# Substitutions at the interface of a minibinder and an ACT domain-containing protein

The target was an ACT domain-containing protein: MTPLPEAAITVSAVRPLDTLLRVAEEARLRRHVRVLTMSLQAMPTTGGSEIELHVQGGHRDVELLCARLRRLVDVRTVMAVPR

The starting binder was: DDELLLNVRFELSHTDEEGNESRATVYLRKRFKTDDPEFTEKIREFLKEVEKEVKKALKKLKKKQ

The predicted pose of the binder on its target:
Amino acid sequence: MTPLPEAAITVSAVRPLDTLLRVAEEARLRRHVRVLTMSLQAMPTTGGSEIELHVQGGHRDVELLCARLRRLVDVRTVMAVPR
Amino acid sequence: DDELLLNVRFELSHTDEEGNESRATVYLRKRFKTDDPEFTEKIREFLKEVEKEVKKALKKLKKKQ
Repeated sequence: MTPLPEAAITVSAVRPLDTLLRVAEEARLRRHVRVLTMSLQAMPTTGGSEIELHVQGGHRDVELLCARLRRLVDVRTVMAVPR
Repeated sequence: DDELLLNVRFELSHTDEEGNESRATVYLRKRFKTDDPEFTEKIREFLKEVEKEVKKALKKLKKKQ
């Protein structure tokens, strides 16, 4: 059995706690992508917020998840990098 | 069986009228079972606790000045 590939998804967003909840809800609905960790780094004074997802899934399924995340109202950018 | 590990890190700062900067970090993490029927509600409760800790830390930063 070949293990599923891993990737990092980086999400830039406003309202980071509300966005983190929405990302977790969307990720739970994906049958072919397993989200292992979600990490929020927020610096409210300088305005930077970033959510990083560590996932397992095929490239196609990861890109489908990214497309869904891009549709969330507070999400500005989504980028996936293979690991 | 399937779990999500959620890590939340806030880097906070406050600068007083004399230009002195104070900094604080709030870091919380928790695991959630993805098959839990209360998954969303438990995450929501965790994020409320995160928000509470951030507000508390900000008050401490502003109070020191």

Every structure and binding outcome here was predicted from a modelled interface, not measured.

## The first strand and the neighbouring helix

The first candidate changed the binder from L to D at position 12, L to M at 47 and E to R at 51. L12, on the first strand, had rested on target P44; in the helix, L47 had met target L17 and L21, while E51 grazed target L17. The predicted affinity fell far below that of the starting design.

D12 hydrogen-bonded to target T45, M47 met target L17 and L20, and R51 formed a salt bridge with target D18. However, binder F10 lost target L17 and L40, suggesting that the new polar contacts did not repay the lost packing.

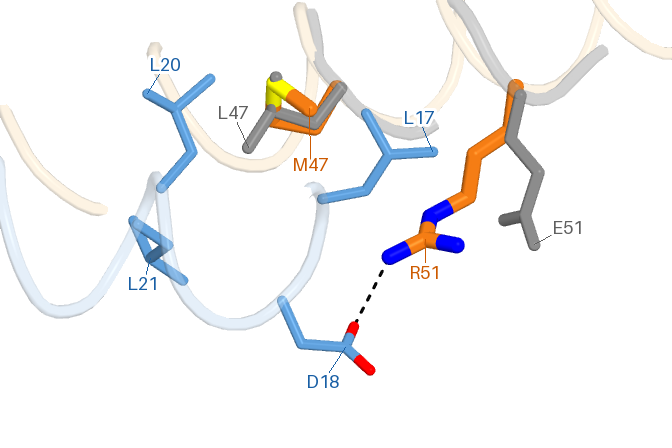
L to M at 47 and E to R at 51 near target L17, D18, L20 and L21, with old side chains gray, new ones orange and target residues blue. These views use one predicted model apiece and draw its polar contacts as dashes; a bond that most other predictions lack is treated as absent in the text.

The next candidate carried D to E at position 1 and F to I at 10. D1 had brushed target R34, whereas F10 had spanned target L17, L40, A42 and P44. It was predicted to be a worse binder. E1 made no stable contact and I10 reached only target P44, probably because isoleucine lacked the ring's breadth.

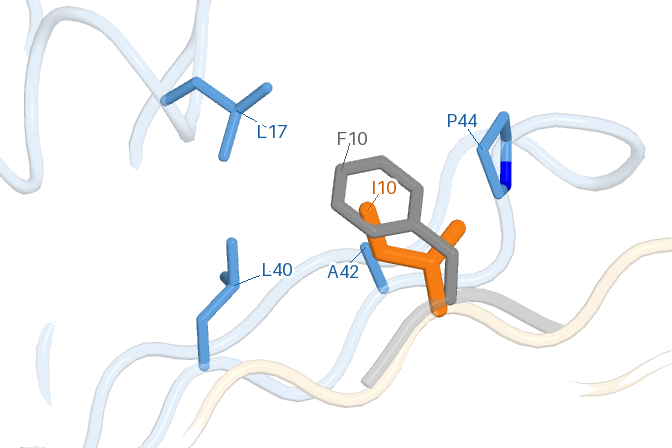
F to I at 10 near target L17, L40, A42 and P44.

E to N at position 11 came with T to G at 40. E11 had paired with the backbone of target A42 and touched target M43, while T40 lay against target E25. These substitutions decreased the modelled affinity. N11 kept both contacts, but G40 scarcely reached the target. Glycine may have cost packing and helix stability, despite a new salt bridge from binder R44 to target E25.

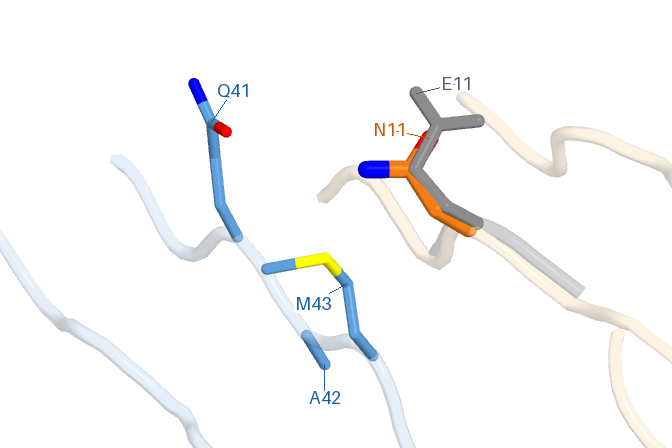
E to N at 11 near target Q41, A42 and M43.

Another candidate combined R to Q at position 9, F to D at 10 and L to N at 47. R9 had made backbone bonds with target L40 and A42, and both F10 and L47 had covered target L17. The result was predicted to be a far looser partner. Q9 kept its bonds, but D10 touched only target A42 and N47 traded packing for a hydrogen bond to the backbone of target L17. Polar groups probably suited this hydrophobic surface poorly.

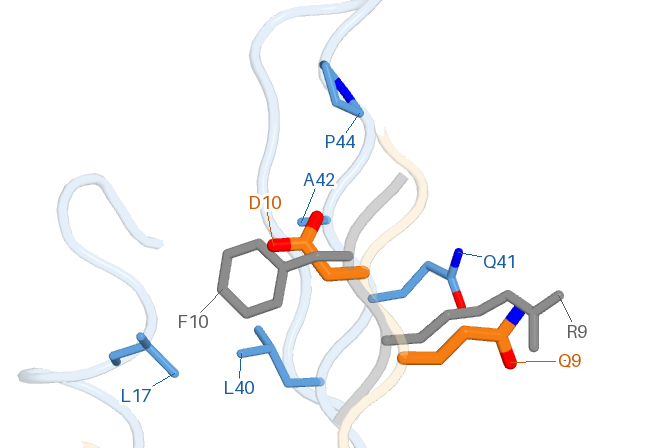
R to Q at 9 and F to D at 10 near target L17, L40, Q41 and A42.

V to L at position 8 and F to I at 10 altered strand residues that had both touched target L40. The predicted affinity trailed that of the running best by a wide margin. L8 additionally reached target L20, but I10 lacked the ring's contacts with target L17 and L40. A larger neighbour apparently could not compensate.

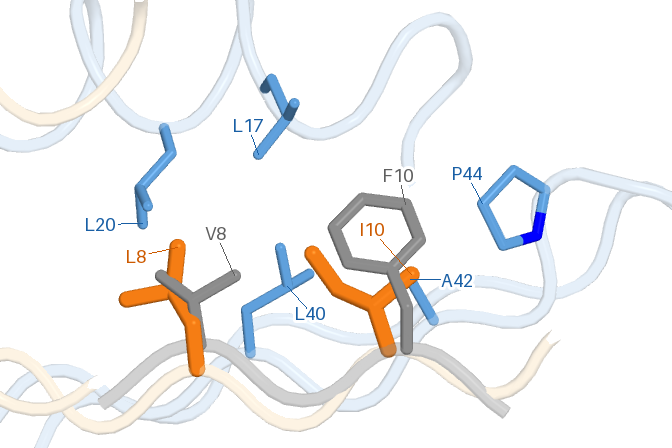
F to I at 10 and V to L at 8 near target L17, L20 and L40.

In the helix, R to F at position 44 accompanied E to Y at 51. R44 had only skimmed target L21 and E25, as E51 had target L17. The prediction was a much worse binder. F44 stayed marginal and Y51 settled against target L17, so the contacts did not explain the loss.

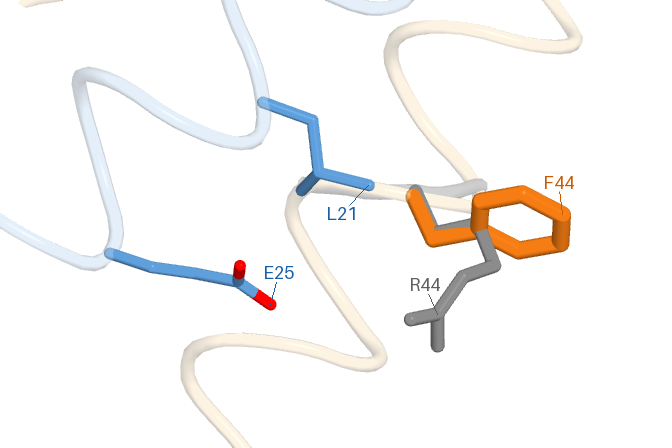
R to F at 44 near target L21 and E25.

## The strand's flanks and the surface around target L17

D to R at position 2 was tried with E to L at 11. D2 had formed a salt bridge with target R34, and E11 had lain on target M43. Together the substitutions increased the predicted affinity, and this candidate replaced the starting design as the running best.

L11 covered target Q41 and M43 while keeping the backbone bond to target A42, and binder E51 now rested on target L17. R2 lay against target R34 despite their like charges. Leucine's broader nonpolar contact was a plausible reason, although neither substitution was tested alone.

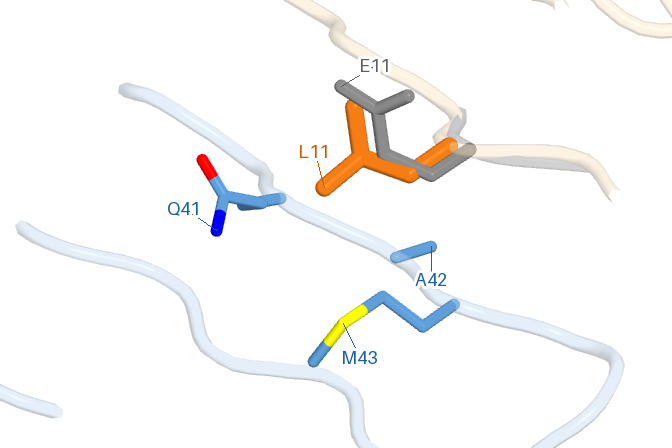
E to L at 11 near target Q41, A42 and M43.

On this background came R to E at position 2, L to I at 47 and E to Q at 51. R2 had touched target R34, L47 target L17 and L21, and E51 target L17. The modelled candidate was an essentially unchanged partner and was not retained. Each replacement kept those contacts, which probably explained the tolerance.

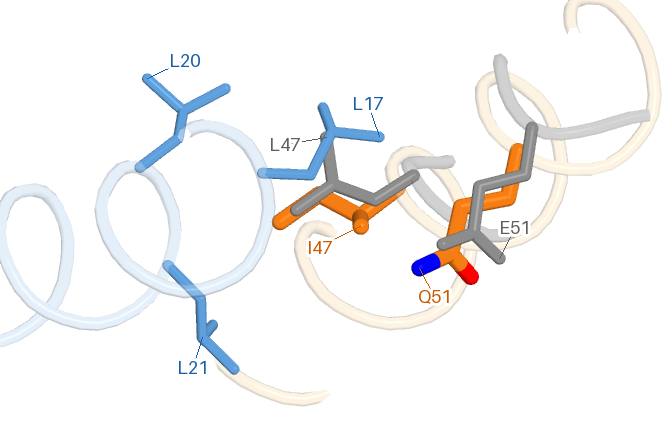
L to I at 47 and E to Q at 51 near target L17, L20 and L21.

F to D at position 10 was then combined with D to E at 35 and L to F at 47. F10 and L47 had shared target L17, while D35, in a loop, had grazed target R28. The computed affinity fell far short of that of the running best. No reliable binding arrangement emerged, so new contacts were unknown; placing a charge where the ring had been was a likely contributor.

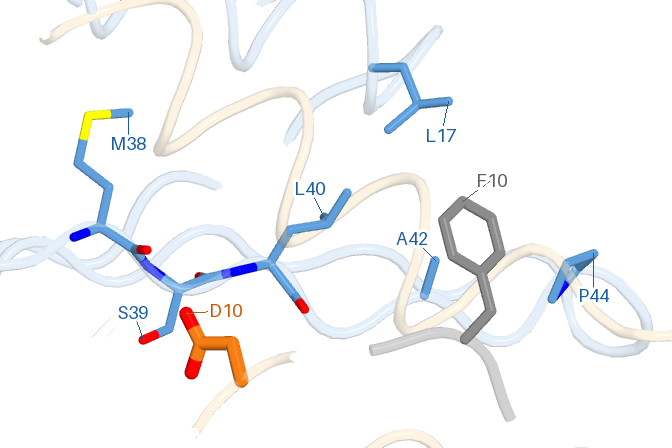
F to D at 10, overlaid on the earlier design's pose, near target L17, L40, A42 and P44.

The following candidate had F to A at position 10 and L to F at 11. F10 had stretched from target L17 to P44, and L11 had covered target Q41 and M43. It was predicted to bind far worse. A10 kept only target P44, and F11 lost target M43. A ring at the next position, pointing from the strand's opposite face, apparently could not stand in for F10.

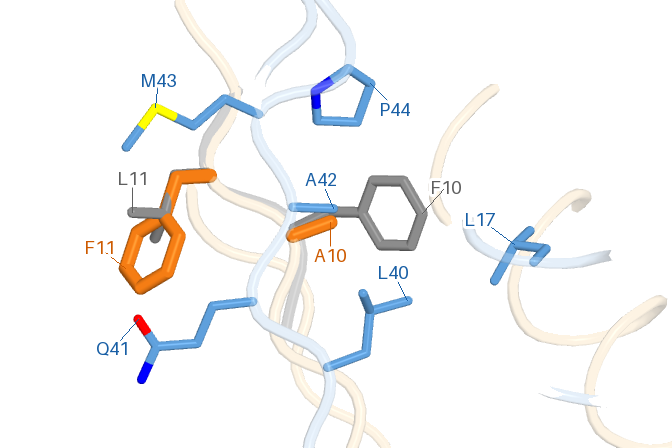
L to F at 11 and F to A at 10 near target L17, L40, Q41, M43 and P44.

## The loop beside target R28 and the paired strands

T to E at position 34 came with R to I at 44. T34 had hydrogen-bonded through its backbone to target R28, and R44 had brushed target L21. The substitutions left the predicted affinity about the same and were not kept. E34 preserved the bond, which presumably needed no particular side chain. I44 gained packing against target L21, perhaps offset by binder F39 losing target A24.

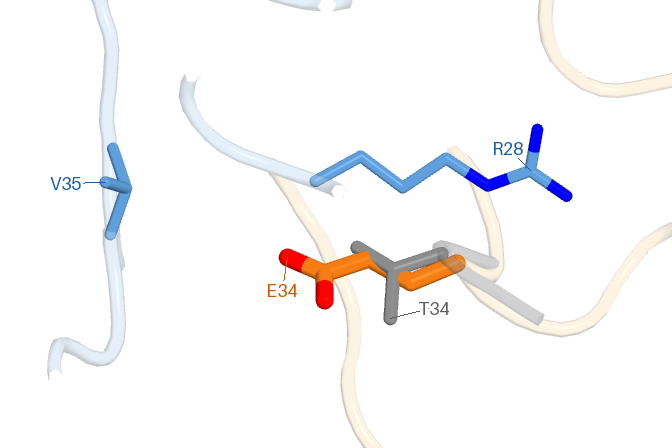
T to E at 34 near target R28 and V35.

L to I at position 6 was paired with R to L at 9. L6 had rested on target L20 and M38, and R9 had bonded to the backbone of target L40 and A42. This candidate was expected to be a much looser partner. It could not be placed on the target with confidence, leaving the cause unresolved.

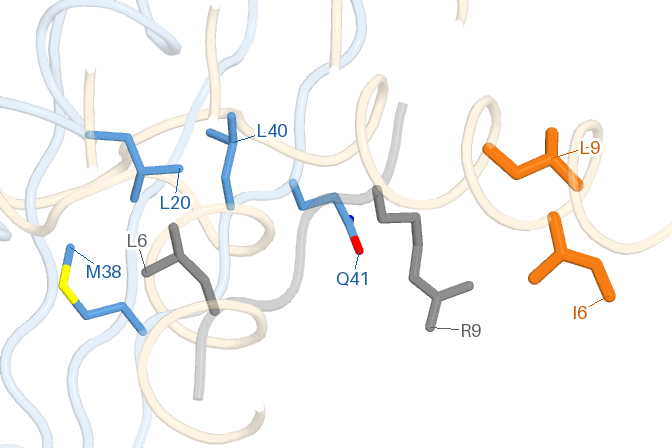
R to L at 9 and L to I at 6, overlaid on the earlier design's pose, near target L20, M38, L40 and Q41.

R to D at position 2 and T to I at 34 changed loop residues that had contacted target R34 and R28, respectively. The predicted affinity roughly equalled that of the running best, which stood. D2 restored its salt bridge and I34 kept the backbone bond. Charge at position 2 seemed to matter little, perhaps because water screened it.

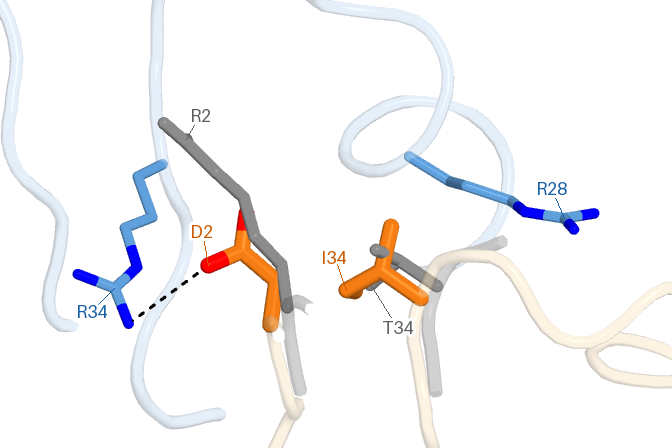
R to D at 2 and T to I at 34 near target R28 and R34.

A further candidate joined R to Q at position 9, T to V at 34 and E to A at 51. R9 and T34 had bonded to the target through their backbones, while E51 had touched target L17. The change was predicted to be about neutral and was set aside. The backbone bonds persisted, Q9 added a hydrogen bond to target Q41, and A51 hardly reached target L17. None of the old side chains appeared essential.

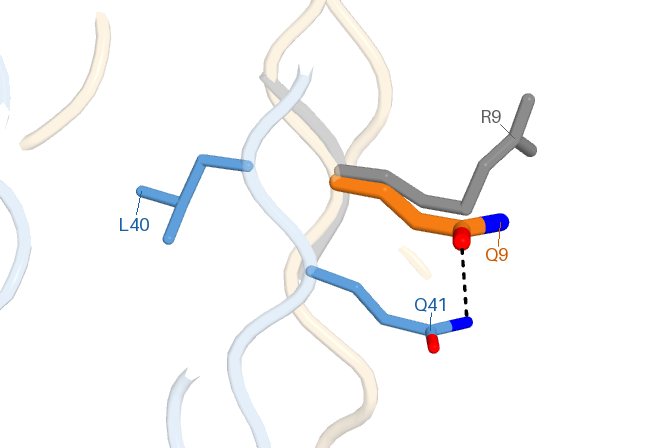
R to Q at 9 near target L40 and Q41.

L to I at position 6 was next combined with L to N at 11. L6 had met target L20 and M38, and L11 target Q41 and M43. The substitutions did not appreciably alter the modelled affinity, and the running best remained. I6 kept target L20 and N11 only its backbone bond, while binder V8 gained target L40. That gain may have compensated, but the result cautioned against crediting L11 alone for the earlier improvement.

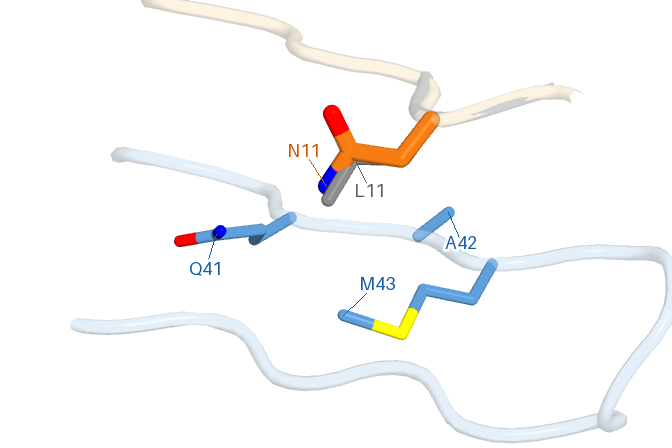
L to N at 11 near target Q41, A42 and M43.

R to E at position 9 accompanied L to K at 47. R9 had paired with the target strand, and L47 had covered target L17 and L21. The candidate was predicted to be a comparable partner and was not adopted. E9 added a hydrogen bond to target Q41. K47 lay along target L17 and formed a salt bridge with target D18, so lysine's long chain and charged tip probably replaced part of leucine's contribution.

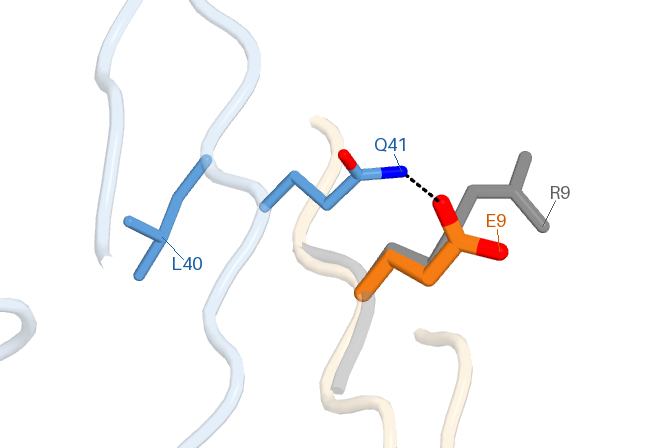
R to E at 9 near target L40 and Q41.

L to I at position 6, T to I at 34 and D to E at 35 were then brought together. L6 had rested on target L20 and M38, T34 had bonded to target R28, and D35 had grazed that arginine. The predicted affinity exceeded that of the running best, and all three substitutions were carried forward.

I34 added packing against target R28 to its backbone bond, whereas I6 and E35 made only glancing contact. The loop's fit may have helped, but each substitution had appeared before in a candidate that brought no gain, so none could be credited alone.

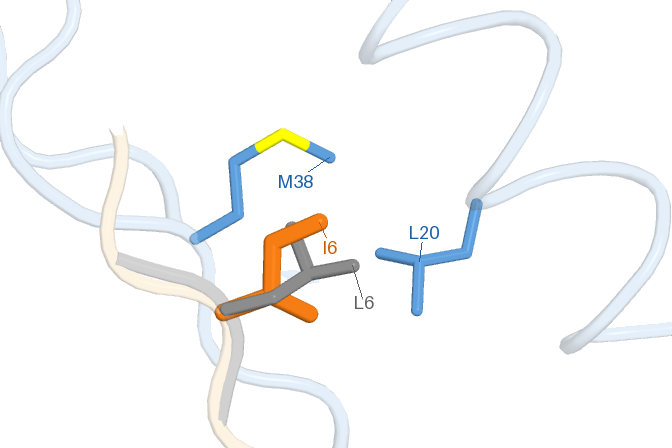
L to I at 6 near target L20 and M38.

The new running best received R to L at position 9, E to V at 21 and I to V at 34. R9 had paired with target L40 and A42, E21 on the second strand had no lasting contact, and I34 had engaged target R28. The change was predicted to be roughly neutral and was not kept. L9 retained the pairing and touched target Q41, V21 made no stable contact, and V34 behaved like I34, probably leaving the interface intact. I6 and L9 coexisted here, so their earlier poor outcome apparently depended on context.

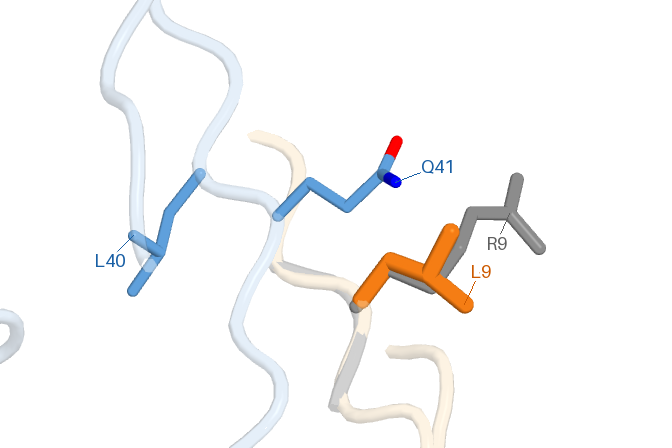
R to L at 9 near target L40 and Q41.

## The interface as a whole

The best design overall carried D to R at position 2, L to I at 6, E to L at 11, T to I at 34 and D to E at 35. Its interface was modelled confidently, and it was predicted to bind better than the starting design.

Its sequence was: DRELLINVRFLLSHTDEEGNESRATVYLRKRFKIEDPEFTEKIREFLKEVEKEVKKALKKLKKKQ

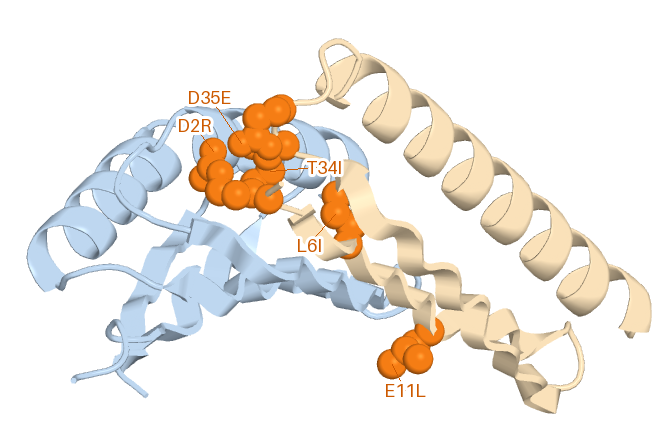
The final complex, with the target pale blue, the binder pale orange and side chains differing from the start as orange spheres.

The predictions favored a binder strand whose backbone, at positions 5, 7, 9 and 11, paired with target L36, M38, L40 and A42. The clearest side-chain preference was phenylalanine at position 10, spanning target L17, L40, A42 and P44. Every candidate with isoleucine, alanine or aspartate there fared worse, although each carried other substitutions.

Binder F39, I43, L47 and V50 supplied nonpolar cover for the target helix from L17 to R28, with isoleucine or lysine also tolerated at 47. The improved designs placed aliphatic side chains at 11, over target Q41 and M43, and then at 34, against target R28, though only in combination with other changes. Positions 2 and 9 accepted either charge.

Above all, the predictions argued against removing F10. More tentatively, because the substitutions came in groups, they disfavored aspartate at 12, glycine at 40, and bulky replacements such as phenylalanine at 44 and tyrosine or arginine at 51.